The target is a putative transcriptional regulator from Desulfitobacteriaceae.

Target sequence: MEYISLVMHMNRVREAREEKGLTQKELSKLANVRQAQISLIENGLKPNISVPVAQRLAKALDKTMDYLFPY

Starting antibody Fv, numbered sequentially along each chain: VH: QVQLRESGPGLVKPSQTLSLTCTVSGDSITKPKTIWNWIRQRPGRGLEWIGYIFQGSNTDYNPSLRSRIAISLETAKNQLSLRLSSVSAADTAIYYCARAEVLVVNGFVRLVFDFWGQGTLVTVSS VL: DIQMTQSPSSLSASVGDRVTITCRASHNIIDNLNWYQQKPGKAPKLLIYAASRLHSGVPSRFSGSGSRTDFTLTISSLQPEDFAAYYCQQNDDEPWTFGQGTRLEIK

The two are predicted to dock like this:
Amino acid sequence: MEYISLVMHMNRVREAREEKGLTQKELSKLANVRQAQISLIENGLKPNISVPVAQRLAKALDKTMDYLFPY
Amino acid sequence: QVQLRESGPGLVKPSQTLSLTCTVSGDSITKPKTIWNWIRQRPGRGLEWIGYIFQGSNTDYNPSLRSRIAISLETAKNQLSLRLSSVSAADTAIYYCARAEVLVVNGFVRLVFDFWGQGTLVTVSS
Amino acid sequence: DIQMTQSPSSLSASVGDRVTITCRASHNIIDNLNWYQQKPGKAPKLLIYAASRLHSGVPSRFSGSGSRTDFTLTISSLQPEDFAAYYCQQNDDEPWTFGQGTRLEIK
């Protein structure tokens, strides 16, 4: 399984989620990603995410993985 | 200096609910960007992460225990709580509370368990 | 789930010896690997984070190396206070998991 390292302050998950008018709970259901993990990602407290998780978030948010995780 | 201390019954009967409290002193349990964890150590086995709570209500649990676990904060008492239902002898362990700390390495986020309670032994026995 | 396998399970050594403990992850965890020391009756204590970074206050005889799946903790010259259990731990993905531990005993 491949993982993406997260840079402190530098993902656009919150921005993209708010653009779509979704709560973290709604995004959790759409992406099949636990709400607590979404909260850690948005707050810059999650070191890595798996490529499948990044892909599900990108699909749910109608963005590319590179847009959400630009490093 | 942050100190954590676990408390609860030392003996619990099978099928009952194990309830533990972690009292935090020297810091607020509601401090932003802090992750509060329970970790246990069963006899003859290594350490096992049970789960965490973040921002008062965002919880994640070890899948092996998820159906039986509830972690919560009691903010008025500055306490972290663990409830584990339907216990058996396999749940006999030393239970620790711990705070995860964020460290930055070349701009990247890394997590460590830097602050631990002393641990409390819970025995599940008739 | 990411499994962490430590080797050896136990080890006997003398003061002054060089000791090496290994940890293997079932998945590529990059450098999201921590090492902890645990003395009897005490909580674990952080030694190394990010595979190779020495935590504040930890003696320089401790060092960590490795990346991806294979990691090593080295104690360059054992001291009496180093006889303890050692655990690796990954924070790459939940559930966060520990190795089964290595018990280091005095010969």

None of these binders was made or tested, so all structures and binding effects are predictions.

The first step is heavy-chain V109L. In the third heavy-chain loop, V109 forms a backbone hydrogen bond with target L6 and rests against target M8, L45 and P47. The short version for V109L: likely no change in binding, so the starting design remains the parent, the best design so far. Leucine keeps the backbone bond, M8 and P47, and trades L45 for target L6, V7 and G44. The longer side chain seems to redistribute contacts without improving the fit.

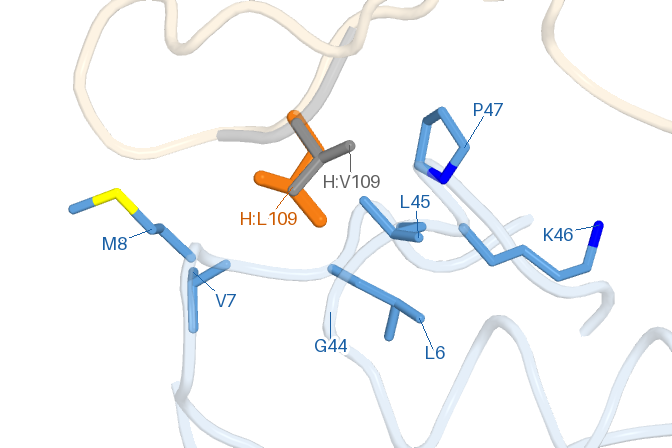
Heavy-chain V109L, with the old side chain gray, the new one orange, and target residues including L6, M8, L45 and P47 blue. The close-ups each come from a single predicted structure, whose polar contacts are dashed; a bond that most other predictions lack is treated as absent in the text.

Heavy-chain F54N replaces a ring in the second loop that lies against target S39, L40, N43 and L45. Predicted binding by this variant trails far behind the parent's. It cannot be placed reliably on the target, but a small polar amide is probably poor cover for the two leucines.

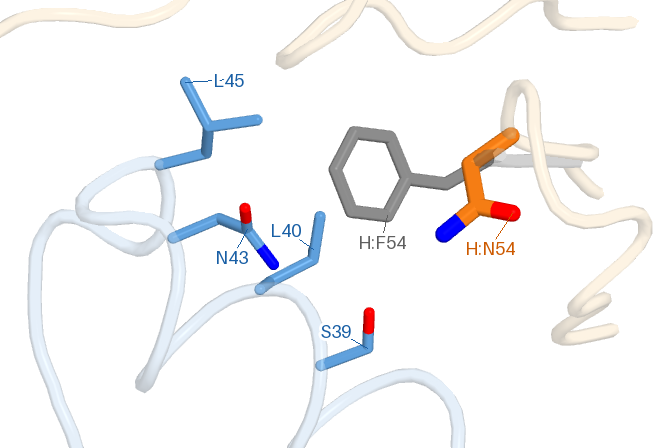
Heavy-chain F54N laid onto the parent's pose, beside target S39, L40, N43 and L45.

Next comes heavy-chain D60R+V104N. D60 forms a salt bridge with target R34, and V104 touches target M8. Carrying both swaps, the binder is predicted to underperform the parent by a wide margin. No dependable pose emerges. Arginine could repel R34, and asparagine may suit the oily methionine poorly, but this step cannot separate the two effects.

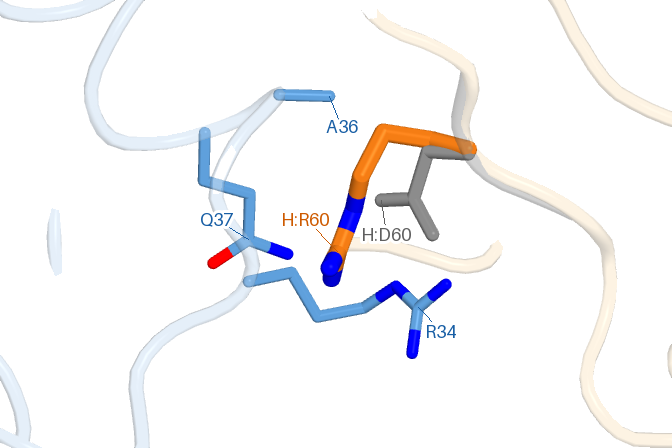
Heavy-chain D60R laid onto the parent's pose, near target R34, A36 and Q37.

Heavy-chain Y52L + light-chain E94N alters a tyrosine resting on target A36 and L40 and a glutamate paired with target K46. Binding-wise, the variant is predicted to be impaired. Its new contacts are uncertain. Losing the broad ring, the attraction to lysine, or both could account for the decline.

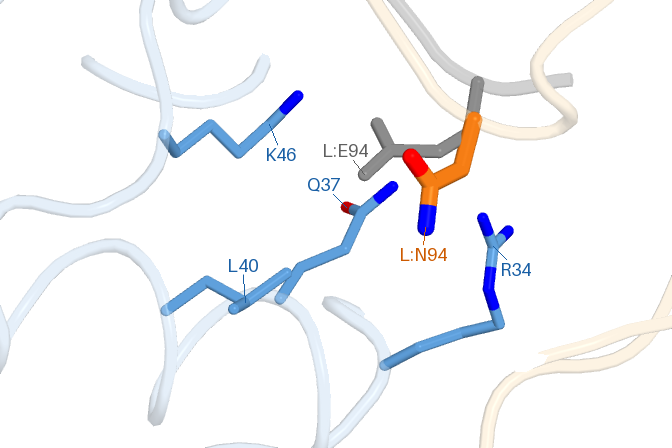
Light-chain E94N with target R34, Q37, L40 and K46.

In heavy-chain I35R + light-chain N91F, the outgoing isoleucine sits against target L40 and L45, while the asparagine only grazes target P47. The short version for this pair: likely much worse binding. There is no trustworthy pose to inspect. Burying a charge beside two leucines is a plausible cost, though the added phenylalanine may also crowd the interface.

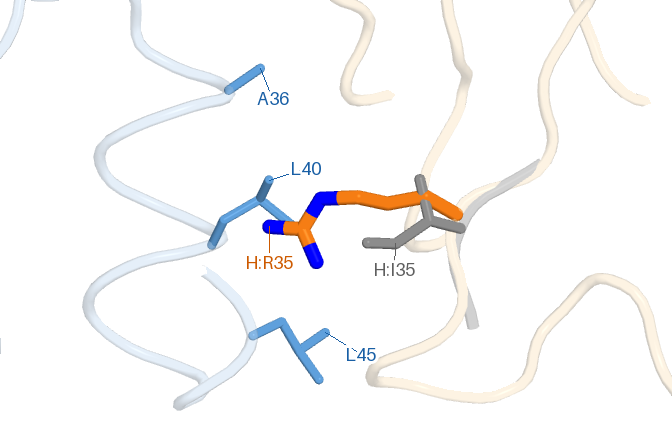
Heavy-chain I35R laid onto the parent's pose, near target A36, L40 and L45.

Heavy-chain I35Y changes that same first-loop contact with target L40 and L45, this time alone. Computed binding falls far short of the parent's. The variant's placement is unresolved, but since tyrosine is uncharged, the result suggests that bulk or shape matters here.

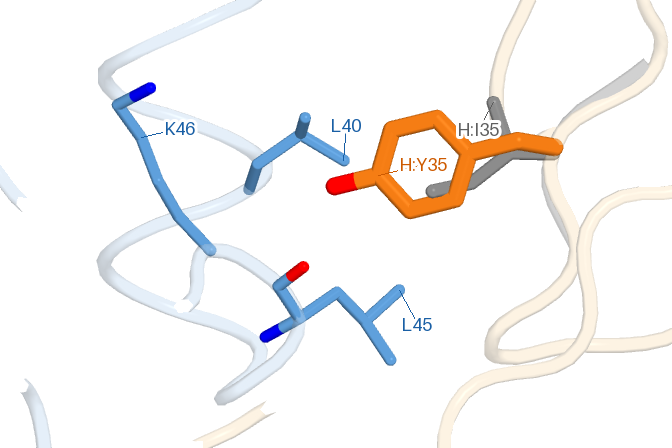
Heavy-chain I35Y laid onto the parent's pose, beside target L40, L45 and K46.

Heavy-chain V109D returns to the valine that bonds to the backbone of target L6 and nestles among target M8, L45 and P47. With this swap, the binder is expected to underperform the parent badly, and no reliable pose is found. Aspartate could in principle make the same backbone bond, so the likelier problem is its charge, which would give up water for nonpolar neighbors.

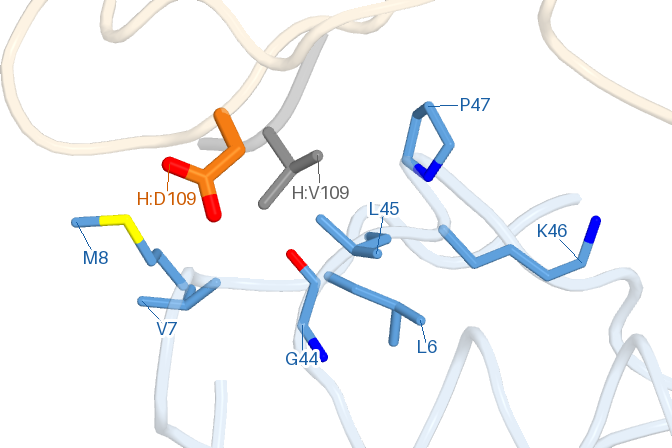
Heavy-chain V109D laid onto the parent's pose, among target L6, M8, L45 and P47.

Further along that loop is heavy-chain R110L+L111F. R110 only brushes target S5, P47 and N48, whereas L111 leans on P47. Binding-wise, the prediction is severe impairment. Without a credible pose, the cause stays open: the ring may fit poorly against the proline, or removing arginine may disturb the loop.

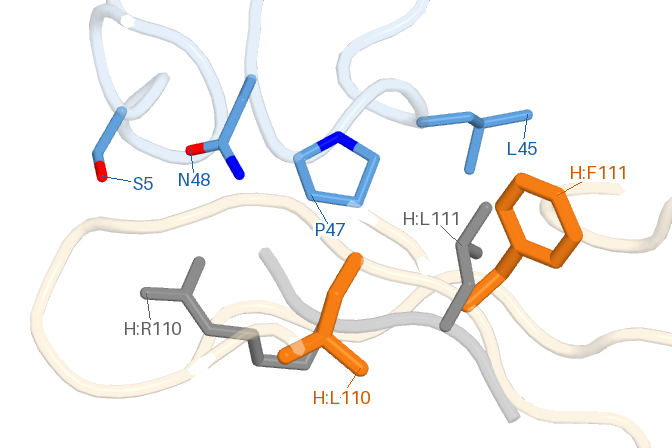
Heavy-chain R110L+L111F laid onto the parent's pose, with target S5, L45, P47 and N48.

Heavy-chain V109I + light-chain N91T revisits the valine beside target L6, M8, L45 and P47 and the asparagine at the edge of P47. The short version for these swaps: likely worse binding. The geometry is too uncertain to explain why. Leucine is tolerated at heavy-chain 109, so added size alone is an unlikely cause, leaving isoleucine's branching or the light-chain swap as candidates.

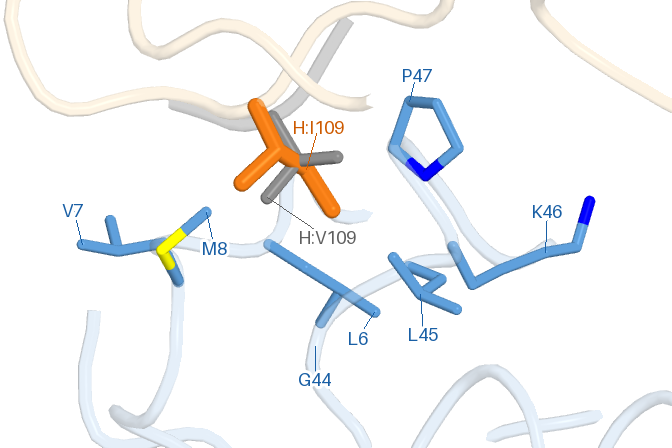
Heavy-chain V109I among target L6, M8, L45 and P47.

Heavy-chain N58I+V104I replaces an asparagine lying against target A36 and S39 and the valine touching target M8. Predicted binding surpasses the parent's, and this variant becomes the new parent. I58 keeps both neighbors and adds target Q35, while I104 stays on M8. Elsewhere, heavy-chain D60 meets target A36 and light-chain D93 hydrogen-bonds to target Q37, although heavy-chain R66 and light-chain D92 lose their packing against target R34 and N48, respectively. Burying more nonpolar surface may explain the gain, but neither swap can be credited alone.

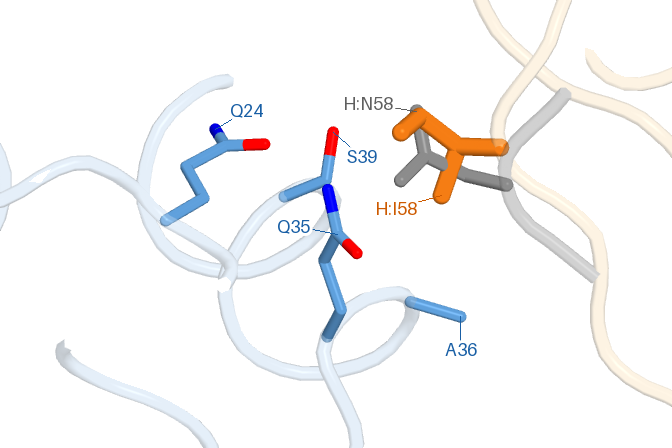
Heavy-chain N58I with target Q24, Q35, A36 and S39.

On that parent, heavy-chain I35V+F54W changes two residues that share target L40 and L45, with F54 also reaching target S39 and N43. The binder carrying this pair is predicted to underperform the parent greatly. It has no well-defined pose. Valine might leave a gap over the leucines, and tryptophan might be too large for its place.

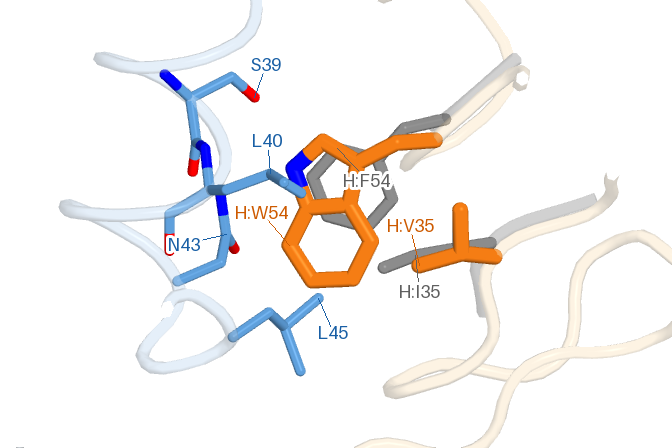
Heavy-chain I35V+F54W laid onto the parent's pose, beside target S39, L40, N43 and L45.

Light-chain D92V replaces a third-loop aspartate that touches target Y3 and hydrogen-bonds to target N48. Binding-wise, the variant is predicted to be greatly improved, so D92V joins the parent. Valine gives up the hydrogen bond and fits against both Y3 and N48. Among other shifts, heavy-chain K33 bonds to the backbone of target N43, heavy-chain V102 reaches target L45, and heavy-chain I58 leaves target Q35. A nonpolar group is probably easier to bury beside the tyrosine ring than a charge, enough to outweigh the lost bond.

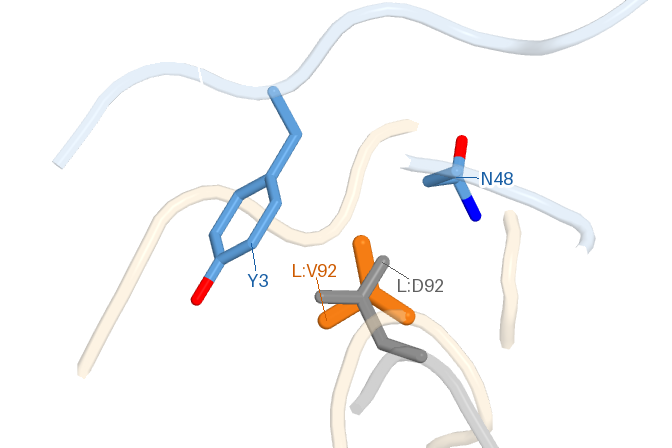
Light-chain D92V with target Y3 and N48.

Heavy-chain F54I puts a branched side chain in place of the ring spanning target S39, L40, N43 and L45. The short version for F54I: likely no change in binding, and the parent keeps F54. Isoleucine reaches only S39 and L40, and losses elsewhere include the salt bridge from light-chain E94 to target K46. Those losses leave the even result unexplained, but the contrast with F54N suggests that nonpolar character matters more here than a ring.

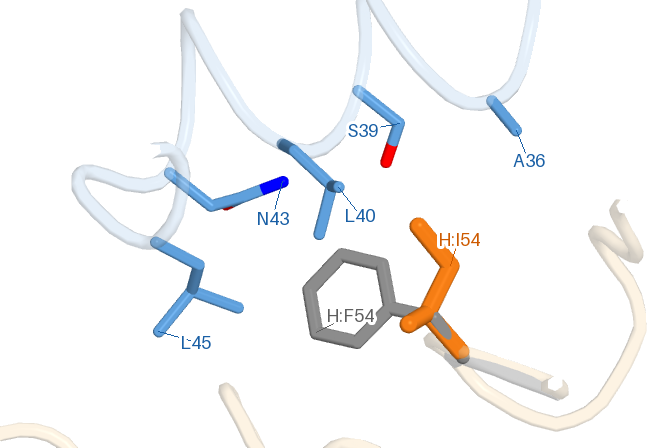
Heavy-chain F54I with target A36, S39, L40, N43 and L45.

Heavy-chain F54Y+L111Y changes that same phenylalanine and the leucine resting on target P47. Modelled binding trails the parent's. Y54 hydrogen-bonds to target N43 and keeps L40 and L45 but loses S39, while Y111 stays on P47. Heavy-chain Q55 loses its own bond to N43, and light-chain D93 and E94 both lose their salt bridges to target K46. The new hydrogen bond seems too little to repay that disruption, which either swap could cause.

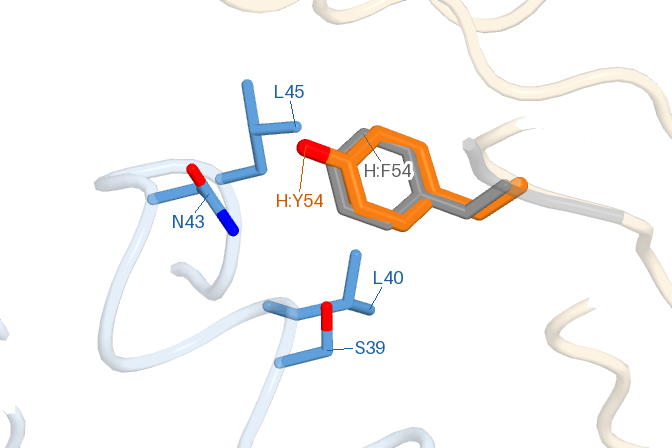
Heavy-chain F54Y with target S39, L40, N43 and L45.

Heavy-chain I35Y+G107F alters the isoleucine on target L40 and L45 and a glycine that skims target L6, V7 and M8. With these swaps, the binder is expected to underperform the parent. Y35 holds only L40, and F107 still makes just glancing contact. Heavy-chain K33 and Q55 lose their bonds to target N43, and heavy-chain Y52 leaves target A36. Given the earlier I35Y result, tyrosine plausibly displaces its neighbors, though G107F may contribute.

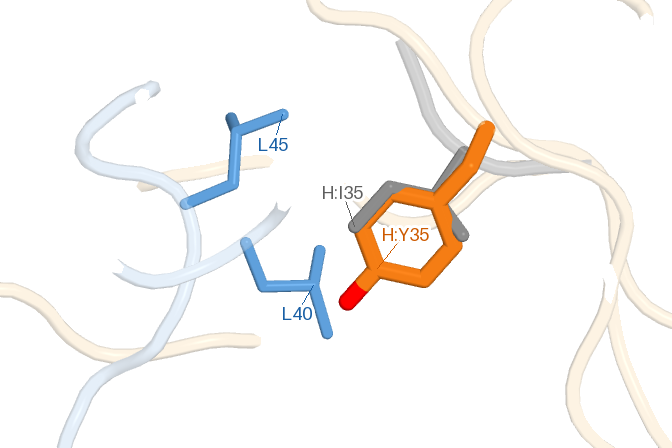
Heavy-chain I35Y with target L40 and L45.

The best design overall carries heavy-chain N58I+V104I and light-chain D92V. It is predicted to bind far better than the starting design, with a confidently modelled interface.

Final sequence: VH: QVQLRESGPGLVKPSQTLSLTCTVSGDSITKPKTIWNWIRQRPGRGLEWIGYIFQGSITDYNPSLRSRIAISLETAKNQLSLRLSSVSAADTAIYYCARAEVLIVNGFVRLVFDFWGQGTLVTVSS VL: DIQMTQSPSSLSASVGDRVTITCRASHNIIDNLNWYQQKPGKAPKLLIYAASRLHSGVPSRFSGSGSRTDFTLTISSLQPEDFAAYYCQQNVDEPWTFGQGTRLEIK

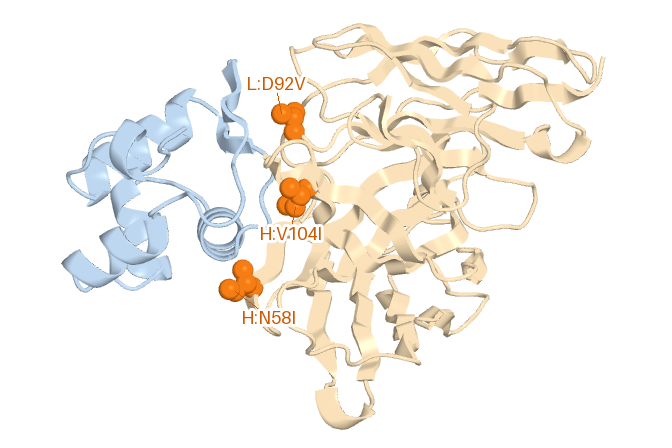
The final complex, with the target pale blue, the binder pale orange, and heavy-chain N58I+V104I and light-chain D92V as orange spheres.

Against this target, the predictions favor closely fitted nonpolar side chains supported by polar partners. Target L40 and L45 want hydrophobic cover, supplied by heavy-chain I35, Y52 and F54, with isoleucine also acceptable at 54. Target M8 and P47 suit valine or leucine at heavy-chain 109, whose backbone bonds to target L6, with heavy-chain L111 alongside. The predicted gains come from isoleucines at heavy-chain 58 and 104, taken together, and especially from valine at light-chain 92, against target Y3 and N48.

The predictions also favor keeping heavy-chain D60 opposite target R34, light-chain D93 and E94 near target K46, and heavy-chain Q55 bonded to target S39 and N43, although no step isolates these residues. They argue against tyrosine at heavy-chain 35, asparagine at heavy-chain 54 and an acid at heavy-chain 109. With less certainty, because the swaps come in pairs, they also discourage arginine or valine at heavy-chain 35, larger rings at heavy-chain 54, aromatic residues at heavy-chain 111 and changes to light-chain N91.